The target is a DUF2442 domain-containing protein from Alphaproteobacteria, possibly a single domain of it. Its binding site is a largely helical, acid-rich surface with adjoining loops and strands.

Target sequence: MSISAESVRFDQDQMWVSLSDGRVLGVPLAWFPRLMGASQAEREAVEISAFGLHWEGLDEDVSVAGLLSGRGDAGGIGGEAA

Starting antibody Fv: VH: EVQLQQPGPVLVKPGPSVKISCKASGFTSTKGFTHWVKQSHGKSLEWIGLVLSGKGKTYYNQQFKGKATLTVDTSSSTAYMDLNSLTSEDSAVYYCTRRLLDYDGKQVWGTGTTVTVSS VL: QIVLTQSPALMAASPGEKVTITCSVSSSVGISYLHWYQQKSETSPKPWIYGTSNLVSGVPVRFSGSGSGTSYSLTISSMEAEDAATYYCQQSSYDPTTFGGGTKLEIK

Co-folded model of the target and the binder:
């Protein structure tokens, strides 16, 4: 039985991921430079699945398991937004 | 060289629709967003919406829902915007723009298409 | 919707003058979410400054940006003829993203 993301919302500094077990994780956007550099509309263009959070437009993937371990996108592919 | 090519000026009558293309050249990535922006004479820039370059899912500024329809053709690397029910208020320059993930998120703007809706 | 008010709407500067253009925002947007564009006549807007103070690659170092909260500015330390253009600010913190009305900067 795995914990999955159900929804996400954003403020200026963090994303807030609601989990299937009732927890809400506050995650710094700065951990994910492509998300940090994105507009609010671009951040909202997310696909949530059993595999995690996927942003096709930003080429960014975030796993729930990774978030629960306390790791950011340490090896992620991406550039700074301009 | 990365470019977003748009058609030249278009003169149309009120009522029907117009379809504006935005063809990407100099890169082939299917990832990213294509945004569309309206610039009216005497007014600022207005964001219309975005379309995912690969899957074609769309997100609109509420002010343009029902007015604009955004699509993509990944085989030709071309995004399109359809403006329906044209009125003189739709007369503007329309730009497409993209963030290029393969170029560290560099933002590129299209050449612009002037739409004139004559009364 | 977030309204960005630029001041002045129109100004002129002689070569070598310091130029300051301001952007007042109806709600705090955060320094990472305020951007500037340069647009010359008959051309598309060019990204110029992002995240308040970061120059886009190729922008001359005489340009700088500053600000926080609801008040932001673009500064040219020494005006040059090529800097004549219209400058727009943009916020990307709130959906929909919105732009200022522009400041047309002319060379004397």
């Amino acid at each position: 039985m795995s914990i999955s993301a159900e929804s996400v919302r954003f403020d200026q500094d963090q994303m807030w991921v609601s989990l299937s077990d009732g927890r809400v994780l506050g995650v710094p956007l700065a951990w994910f430079p492509r998300l940090m550099g994105a507009s609010q509309a671009e951040r909202e263009a997310v696909e949530i699945s059993a595999f995690g959070l996927h942003w096709e437009g930003l080429d960014e993937d975030v796993s729930v398991a990774g978030l629960l371990s306390g790791r950011g996108d340490a090896g992620g592919i991406g550039g700074e937004a301009a | 060289e990365v470019q977003l090519q748009q058609p030249g000026p278009v003169l149309v009558k009120p009522g029907p629709s117009v379809k504006i293309s935005c063809k990407a050249s100099g890169f082939t990535s299917t990832k990213g967003f294509t945004h569309w922006v309206k610039q009216s004479h005497g007014k600022s820039l207005e964001w219309i919406g975005l379309v995912l370059s690969g899957k074609g899912k769309t997100y609109y500024n509420q002010q343009f829902k029902g007015k604009a329809t955004l699509t993509v053709d990944t085989s030709s690397s071309t995004a399109y915007m359809d403006l329906n029910s044209l009125t003189s208020e739709d007369s503007a320059v329309y730009y497409c723009t993209r963030r290029l993930l393969d170029y560290d998120g560099k933002q590129v703007w299209g050449t612009g298409t002037t739409v004139t809706v004559s009364s | 919707q977030i309204v960005l008010t630029q001041s002045p709407a129109l100004m002129a500067a002689s070569p070598g003058e310091k130029v300051t253009i301001t952007c007042s925002v109806s709600s705090s947007v955060g320094i990472s979410y305020l951007h500037w564009y340069q647009q010359k006549s008959e051309t598309s807007p060019k990204p110029w400054i992002y995240g308040t103070s970061n120059l886009v690659s190729g922008v001359p170092v005489r340009f700088s940006g500053s600000g926080s909260g609801t008040s932001y500015s673009l500064t040219i330390s020494s005006m040059e003829a090529e800097d004549a253009a219209t400058y727009y600010c943009q916020q990307s913190s709130y959906d929909p993203t919105t732009f200022g009305g522009g400041t047309k900067l002319e060379i004397k």

All structures and outcomes here come from computation rather than measurement. Numbering runs sequentially along each chain. Binder residues carry the label VH or VL, and unlabelled residues belong to the target.

At the start, VH covers Ala41, Glu42, Ala45 and Glu47, along with the stretch from Glu56 to Asp59. VL meets Gln12, Ser39, Gln40 and Arg43. Each variant is built on, and compared with, the best design so far, called the template.

The first mutation, VL V29L, enlarges a CDR-L1 valine whose backbone hydrogen-bonds to Gln12. The predicted binding outcome, with the template as the point of comparison, is a wash, so the valine stays. The leucine only grazes Gln12, but VL Gly30 takes over the backbone bond and VL Ser93 packs against the glutamine, which may compensate.

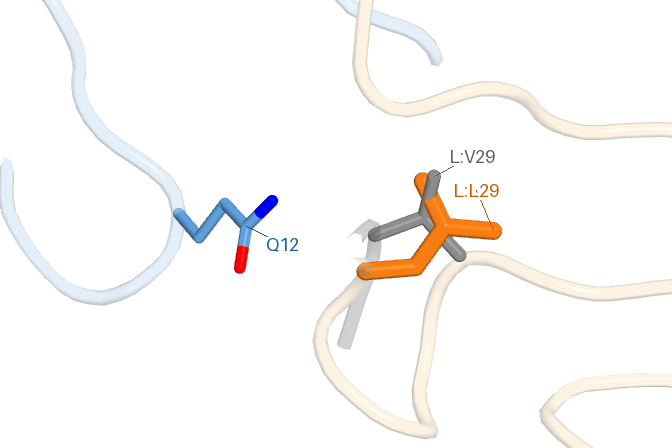
VL V29L beside Gln12, with the old side chain gray, the new one orange and the target residue blue. Dashes in these pictures mark polar contacts in a single prediction; the text counts only contacts that most of the models share.

VH H35F comes paired with VL Y94N. The histidine packs against Glu42 and hydrogen-bonds to it, while the CDR-L3 tyrosine brushes Gln12 and Gln40. Predicted affinity is diminished versus the template, and the pair is dropped. VH Phe35 still packs against Glu42, VL Asn94 skims only Gln40, and VL Asp95 gains a bond to the Ala41 backbone. Leaving a carboxylate beside a ring that cannot hydrogen-bond to it is a plausible cost, though neither mutation is tested alone.

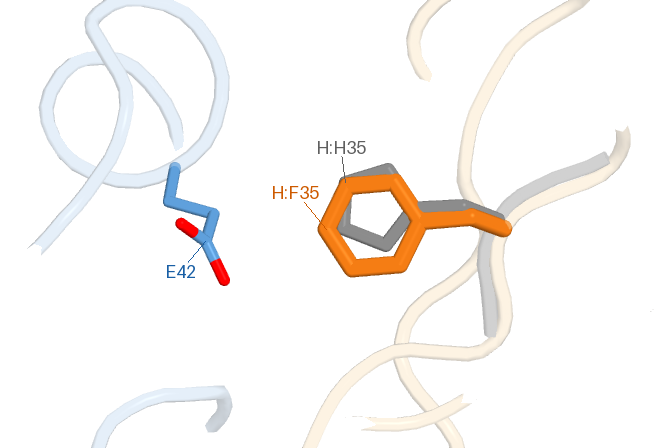
VH H35F shown with target Glu42.

VH T58A trims a CDR-H2 threonine that makes no steady contact with the target. Under this mutation, modelled affinity moves upward, and the variant becomes the template. The alanine makes no steady contact either. Elsewhere, VH Leu52 now packs against Glu56, and VL Asp95 sits near the like-charged Glu44. The loop may settle differently, but direct contacts do not explain the gain.

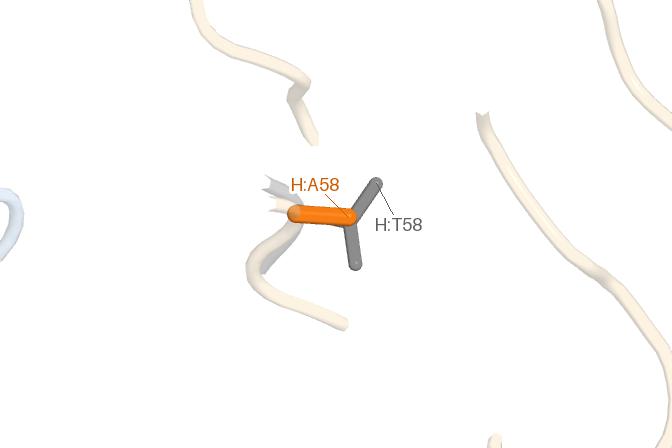
VH T58A, with no target residue near enough to be drawn.

Next come VH K31R and VL G30A. The CDR-H1 lysine packs against Asp59 in a salt bridge, and the glycine lightly touches Gln12. With both in place, the target is predicted to be engaged worse than by the template, so neither is kept. VH Arg31 preserves the bridge, packs against Glu56 and bonds to its backbone. Gln12 gains hydrogen bonds with VL Ala30, VL Ser32 and VL Tyr94, but loses those with VL Val29 and VL Tyr33. This rearrangement, or the lost packing of VH Leu52 against Glu56, may outweigh the new bonds.

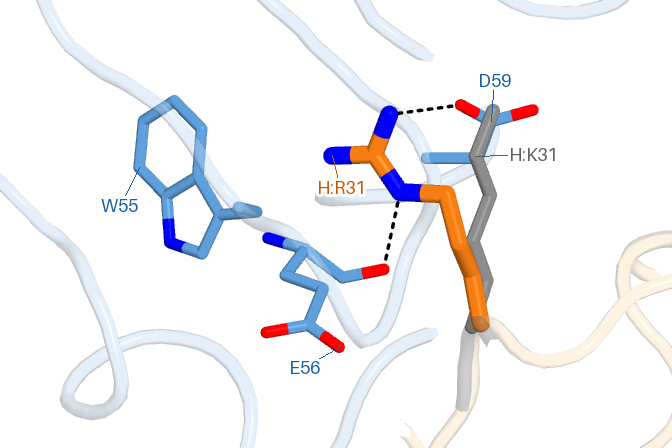
VH K31R with target Trp55, Glu56 and Asp59.

VH F33Q replaces a CDR-H1 ring lying across Glu42, Ala45, Gly57 and Leu58. Its partner, VL S92H, replaces a CDR-L3 serine that rests against Ser39 and bonds to Gln40 backbone to backbone. The variant is expected to bind less strongly and is set aside. VH Gln33 hydrogen-bonds to Glu42 but gives up Ala45 and Leu58, while VL His92 adds bonds to the Ala38 and Ser39 backbones. The new polar contacts may not repay the lost nonpolar packing, although the histidine could share the blame.

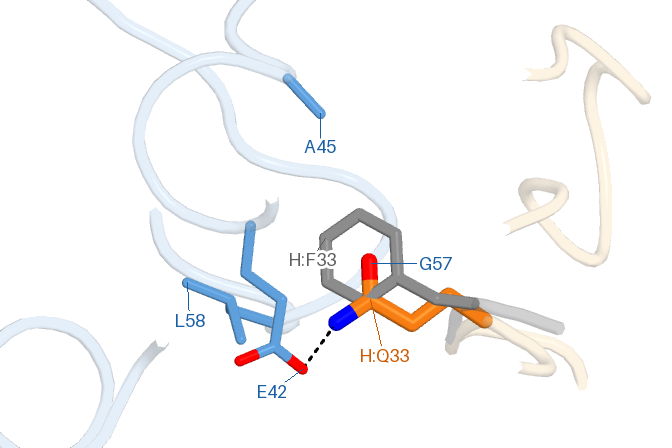
VH F33Q among target Glu42, Ala45, Gly57 and Leu58.

VH F33H alters the same ring, now alongside VL D95L, whose aspartate packs against Gln40 and Ala41 near Glu44. The computed binding outcome is a large loss, and the template stands. VH His33 holds Glu42, Gly57 and Leu58 but not Ala45. VL Leu95 removes the charge repulsion and packs against Gln40, Ala41 and Glu44. Both replacements of VH Phe33 are more polar and lose Ala45, suggesting a shared cause, and a leucine pressed against a glutamate may add to the penalty.

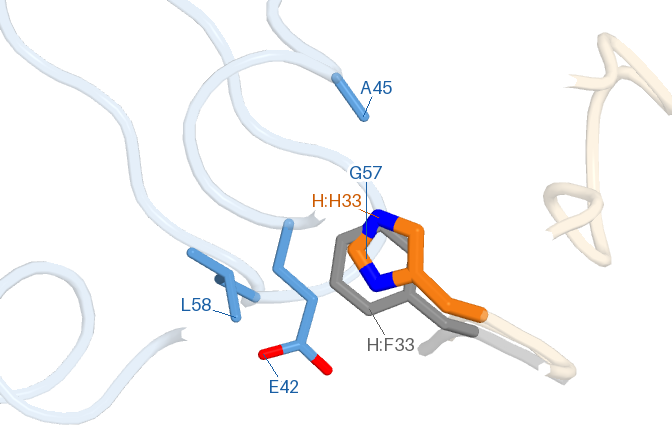
VH F33H with target Glu42, Ala45, Gly57 and Leu58.

VH T30P and VL S28Q change residues that, in the template, only graze Glu56 and Gln12, respectively. Predicted affinity is about the same, and the pair is not carried forward. The proline remains marginal, VL Gln28 makes a backbone hydrogen bond to Gln12, and VH Lys31 gains packing against Glu56. A backbone bond needs no particular side chain, so both positions may simply be tolerant.

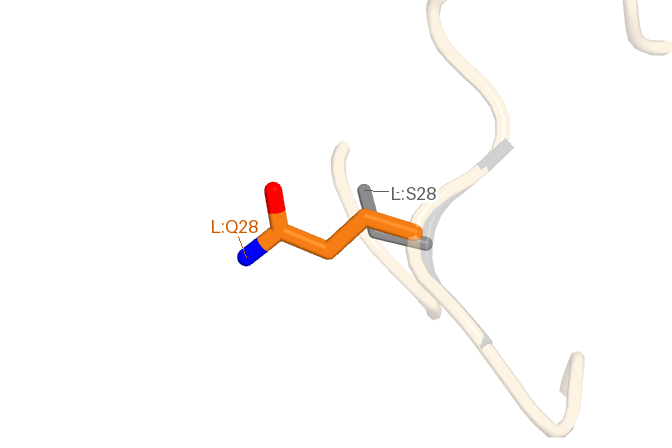
VL S28Q, with no target residue close enough to appear.

VH L52T puts a small polar residue in place of the CDR-H2 leucine that leans on Glu56. Modelled affinity hardly moves, and the template is unchanged. The threonine hydrogen-bonds to Glu56, and VH Arg99 gains a bond to the Gly37 backbone. Packing seems to be traded for polar contacts of similar worth.

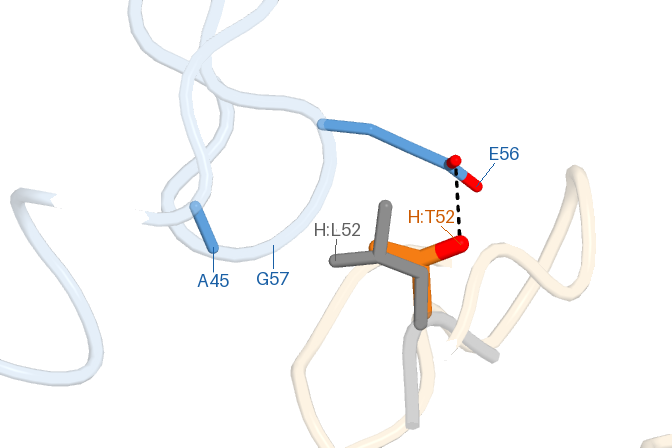
VH L52T near target Ala45, Glu56 and Gly57.

VH L52S shortens that same Glu56-facing leucine further. The target is predicted to be engaged about as well as by the template, which keeps its leucine. Serine also hydrogen-bonds to Glu56, VH Phe33 gains a backbone bond with Gly57, and VL Asp95 slips off Gln40. Glutamate offers both methylene groups and a carboxylate, which may be why either kind of partner serves.

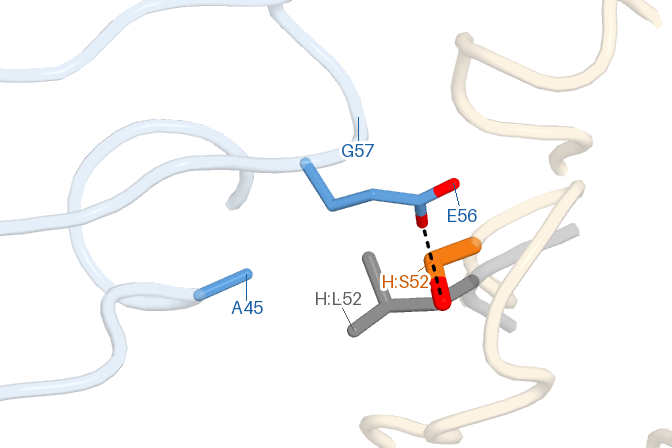
VH L52S near target Ala45, Glu56 and Gly57.

VH L101A cuts back a CDR-H3 leucine that packs against Leu58. The variant is expected to bind about as strongly and is not adopted. The alanine has no steady target contact, while VH Arg99 again reaches the Gly37 backbone. Either the leucine contributes little or the new bond offsets its removal.

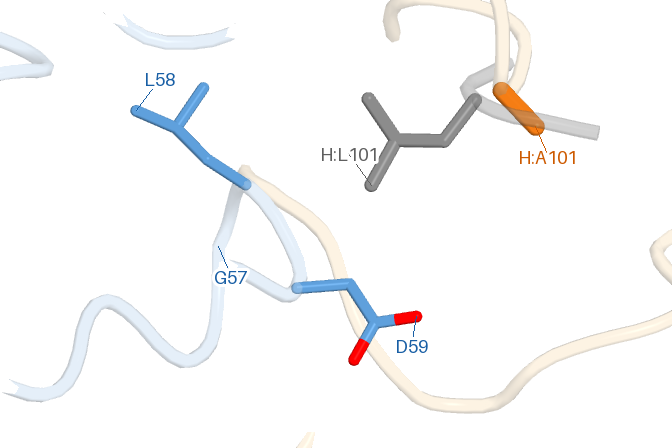
VH L101A with target Gly57, Leu58 and Asp59.

VH R99N replaces the CDR-H3 arginine that forms a salt bridge with Glu42. The predicted binding outcome is a wash, so the arginine remains. The asparagine hydrogen-bonds to Glu42, and packing against Glu56 passes from VH Leu52 to VH Lys31. A neutral donor appears sufficient here, perhaps because a salt bridge must pay for stripping water from both charges.

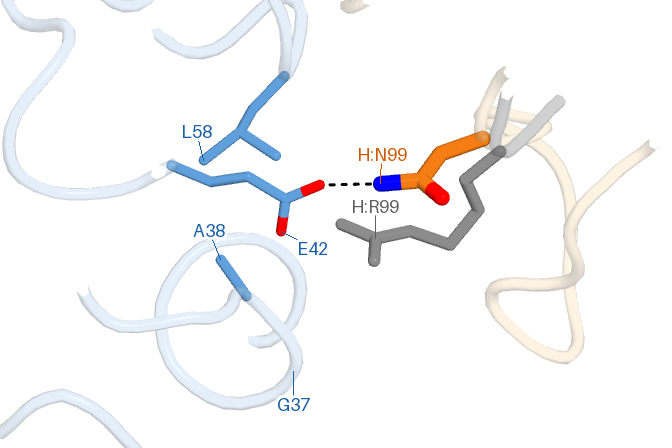
VH R99N with target Gly37, Ala38, Glu42 and Leu58.

VH S53T changes a CDR-H2 serine that brushes Glu56, and VL S92D changes the serine contacting Ser39 and the Gln40 backbone. Predicted affinity improves, and this variant becomes the template. VH Thr53 has no steady target contact, and VL Asp92 makes the same contacts as the serine. VH Leu52 no longer packs against Glu56, nor VL Asp95 against Gln40. These contacts do not account for the gain, and neither mutation can be credited alone.

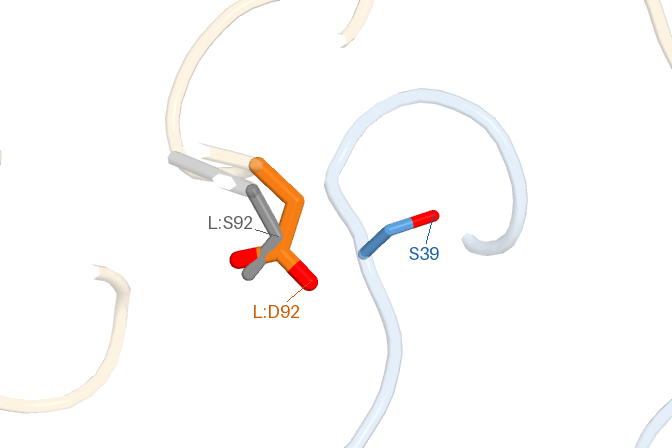
VL S92D beside target Ser39.

VH L52T returns, together with VL D95S. The leucine now only skims Glu56 and Gly57, and the aspartate lies against Ala41, close to Glu44. Computed affinity stays about level, and neither mutation is kept. VH Thr52 hydrogen-bonds to Glu56, VL Ser95 still packs against Ala41, and VL Ser28 loses a backbone bond to Gln12. Removing the charge near Glu44 brings no net benefit, hinting that the repulsion is mild.

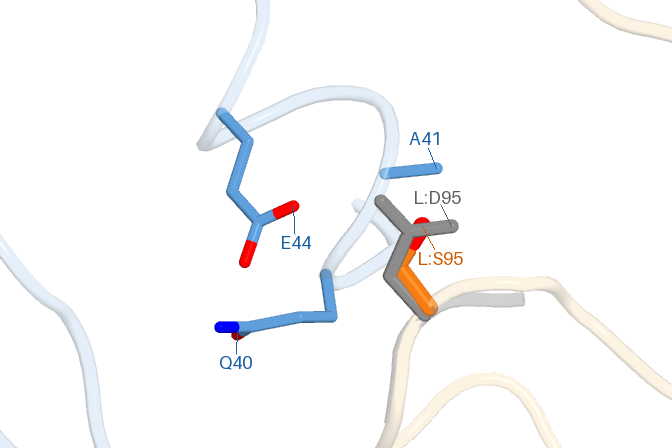
VL D95S with target Gln40, Ala41 and Glu44.

VH G32F and VH L101Y introduce aromatic rings at a glycine that grazes Glu56 and Gly57 and at the leucine facing Leu58. The target is predicted to be engaged worse than by the template, and both are dropped. VH Tyr101 keeps Leu58 and adds a hydrogen bond to Glu42, whereas VH Phe32 gains no firm contact. The contacts offer no clear cause, though added bulk or lost glycine flexibility could strain the loops.

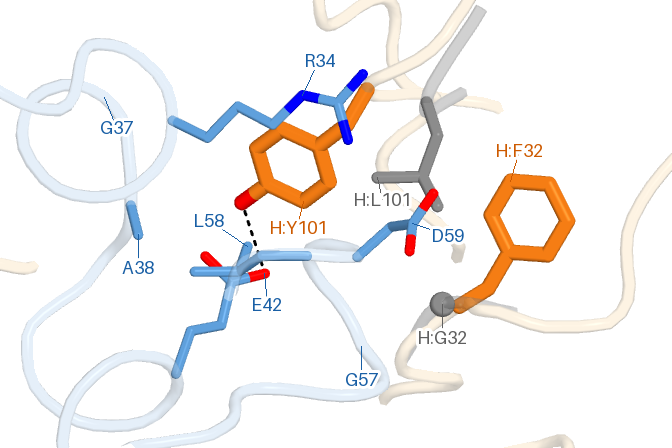
VH L101Y and VH G32F with nearby target residues, including Glu42, Gly57 and Leu58.

VH Y59N replaces a tyrosine that packs against Ala45. It comes with VL Y33W, whose CDR-L1 tyrosine packs against Gln12 and Arg43, hydrogen-bonding to Arg43 and the Gln12 backbone. The variant is expected to bind far less strongly and is discarded. VH Asn59 scarcely reaches Ala41 and Ala45. VL Trp33 packs against Gln12 and Met36 and bonds to the Met36 and Ala38 backbones, but the tyrosine's hydrogen bonds are gone, as is the bond from VL Val29 to Gln12. Uncovering Ala45, disturbing this polar network, or both could explain the drop.

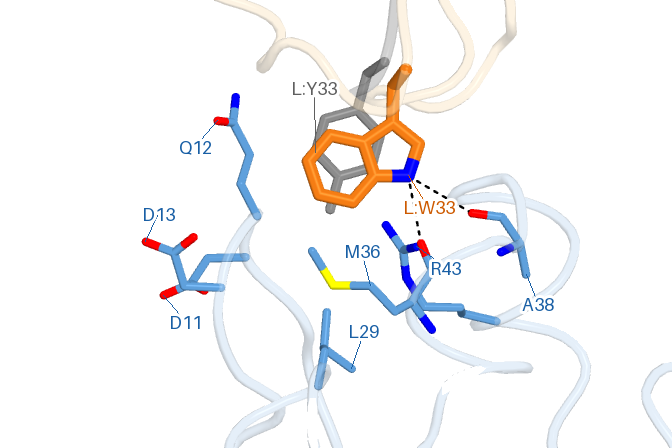
VL Y33W with surrounding target residues, including Gln12, Met36, Ala38 and Arg43.

The best design overall carries VH T58A, VH S53T and VL S92D. It is predicted to bind far better than the start, and its interface is modelled with confidence.

Final design: VH: EVQLQQPGPVLVKPGPSVKISCKASGFTSTKGFTHWVKQSHGKSLEWIGLVLTGKGKAYYNQQFKGKATLTVDTSSSTAYMDLNSLTSEDSAVYYCTRRLLDYDGKQVWGTGTTVTVSS VL: QIVLTQSPALMAASPGEKVTITCSVSSSVGISYLHWYQQKSETSPKPWIYGTSNLVSGVPVRFSGSGSGTSYSLTISSMEAEDAATYYCQQDSYDPTTFGGGTKLEIK

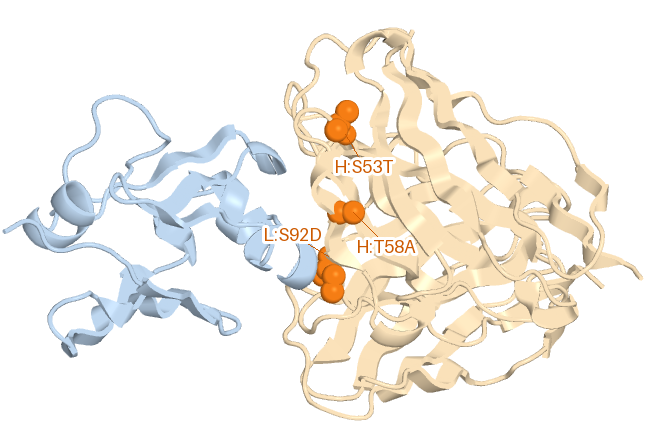
The whole final complex, with the target pale blue, the binder pale orange and side chains that differ from the start as orange spheres.

The predictions favor a binder that lays nonpolar side chains over Ala41, Ala45 and Leu58, using VH Phe33, VH Trp47, VH Leu50 and VH Tyr59, and gives the target's acids polar partners. VH His35 and VH Arg99 serve Glu42, although asparagine can stand in for the arginine, while VH Lys31 and VH Lys55 pair with Asp59 and Glu47. VL Tyr33 links Gln12 to Arg43, with the CDR-L1 backbone also holding Gln12. VH Ala58 is favored, as is VH Thr53 together with VL Asp92, for reasons the contacts leave open.

Smaller side chains are tolerated at VH positions 52 and 101 and at VL position 95. The warnings all come from paired mutations, so they are provisional: avoid polar replacements for VH Phe33, loss of hydrogen bonding at VH His35, added bulk at VH positions 32 and 101 together, VH K31R with VL G30A, and joint replacement of VH Tyr59 and VL Tyr33. On this surface, the predictions favor preserving the existing aromatic contacts over collecting extra hydrogen bonds.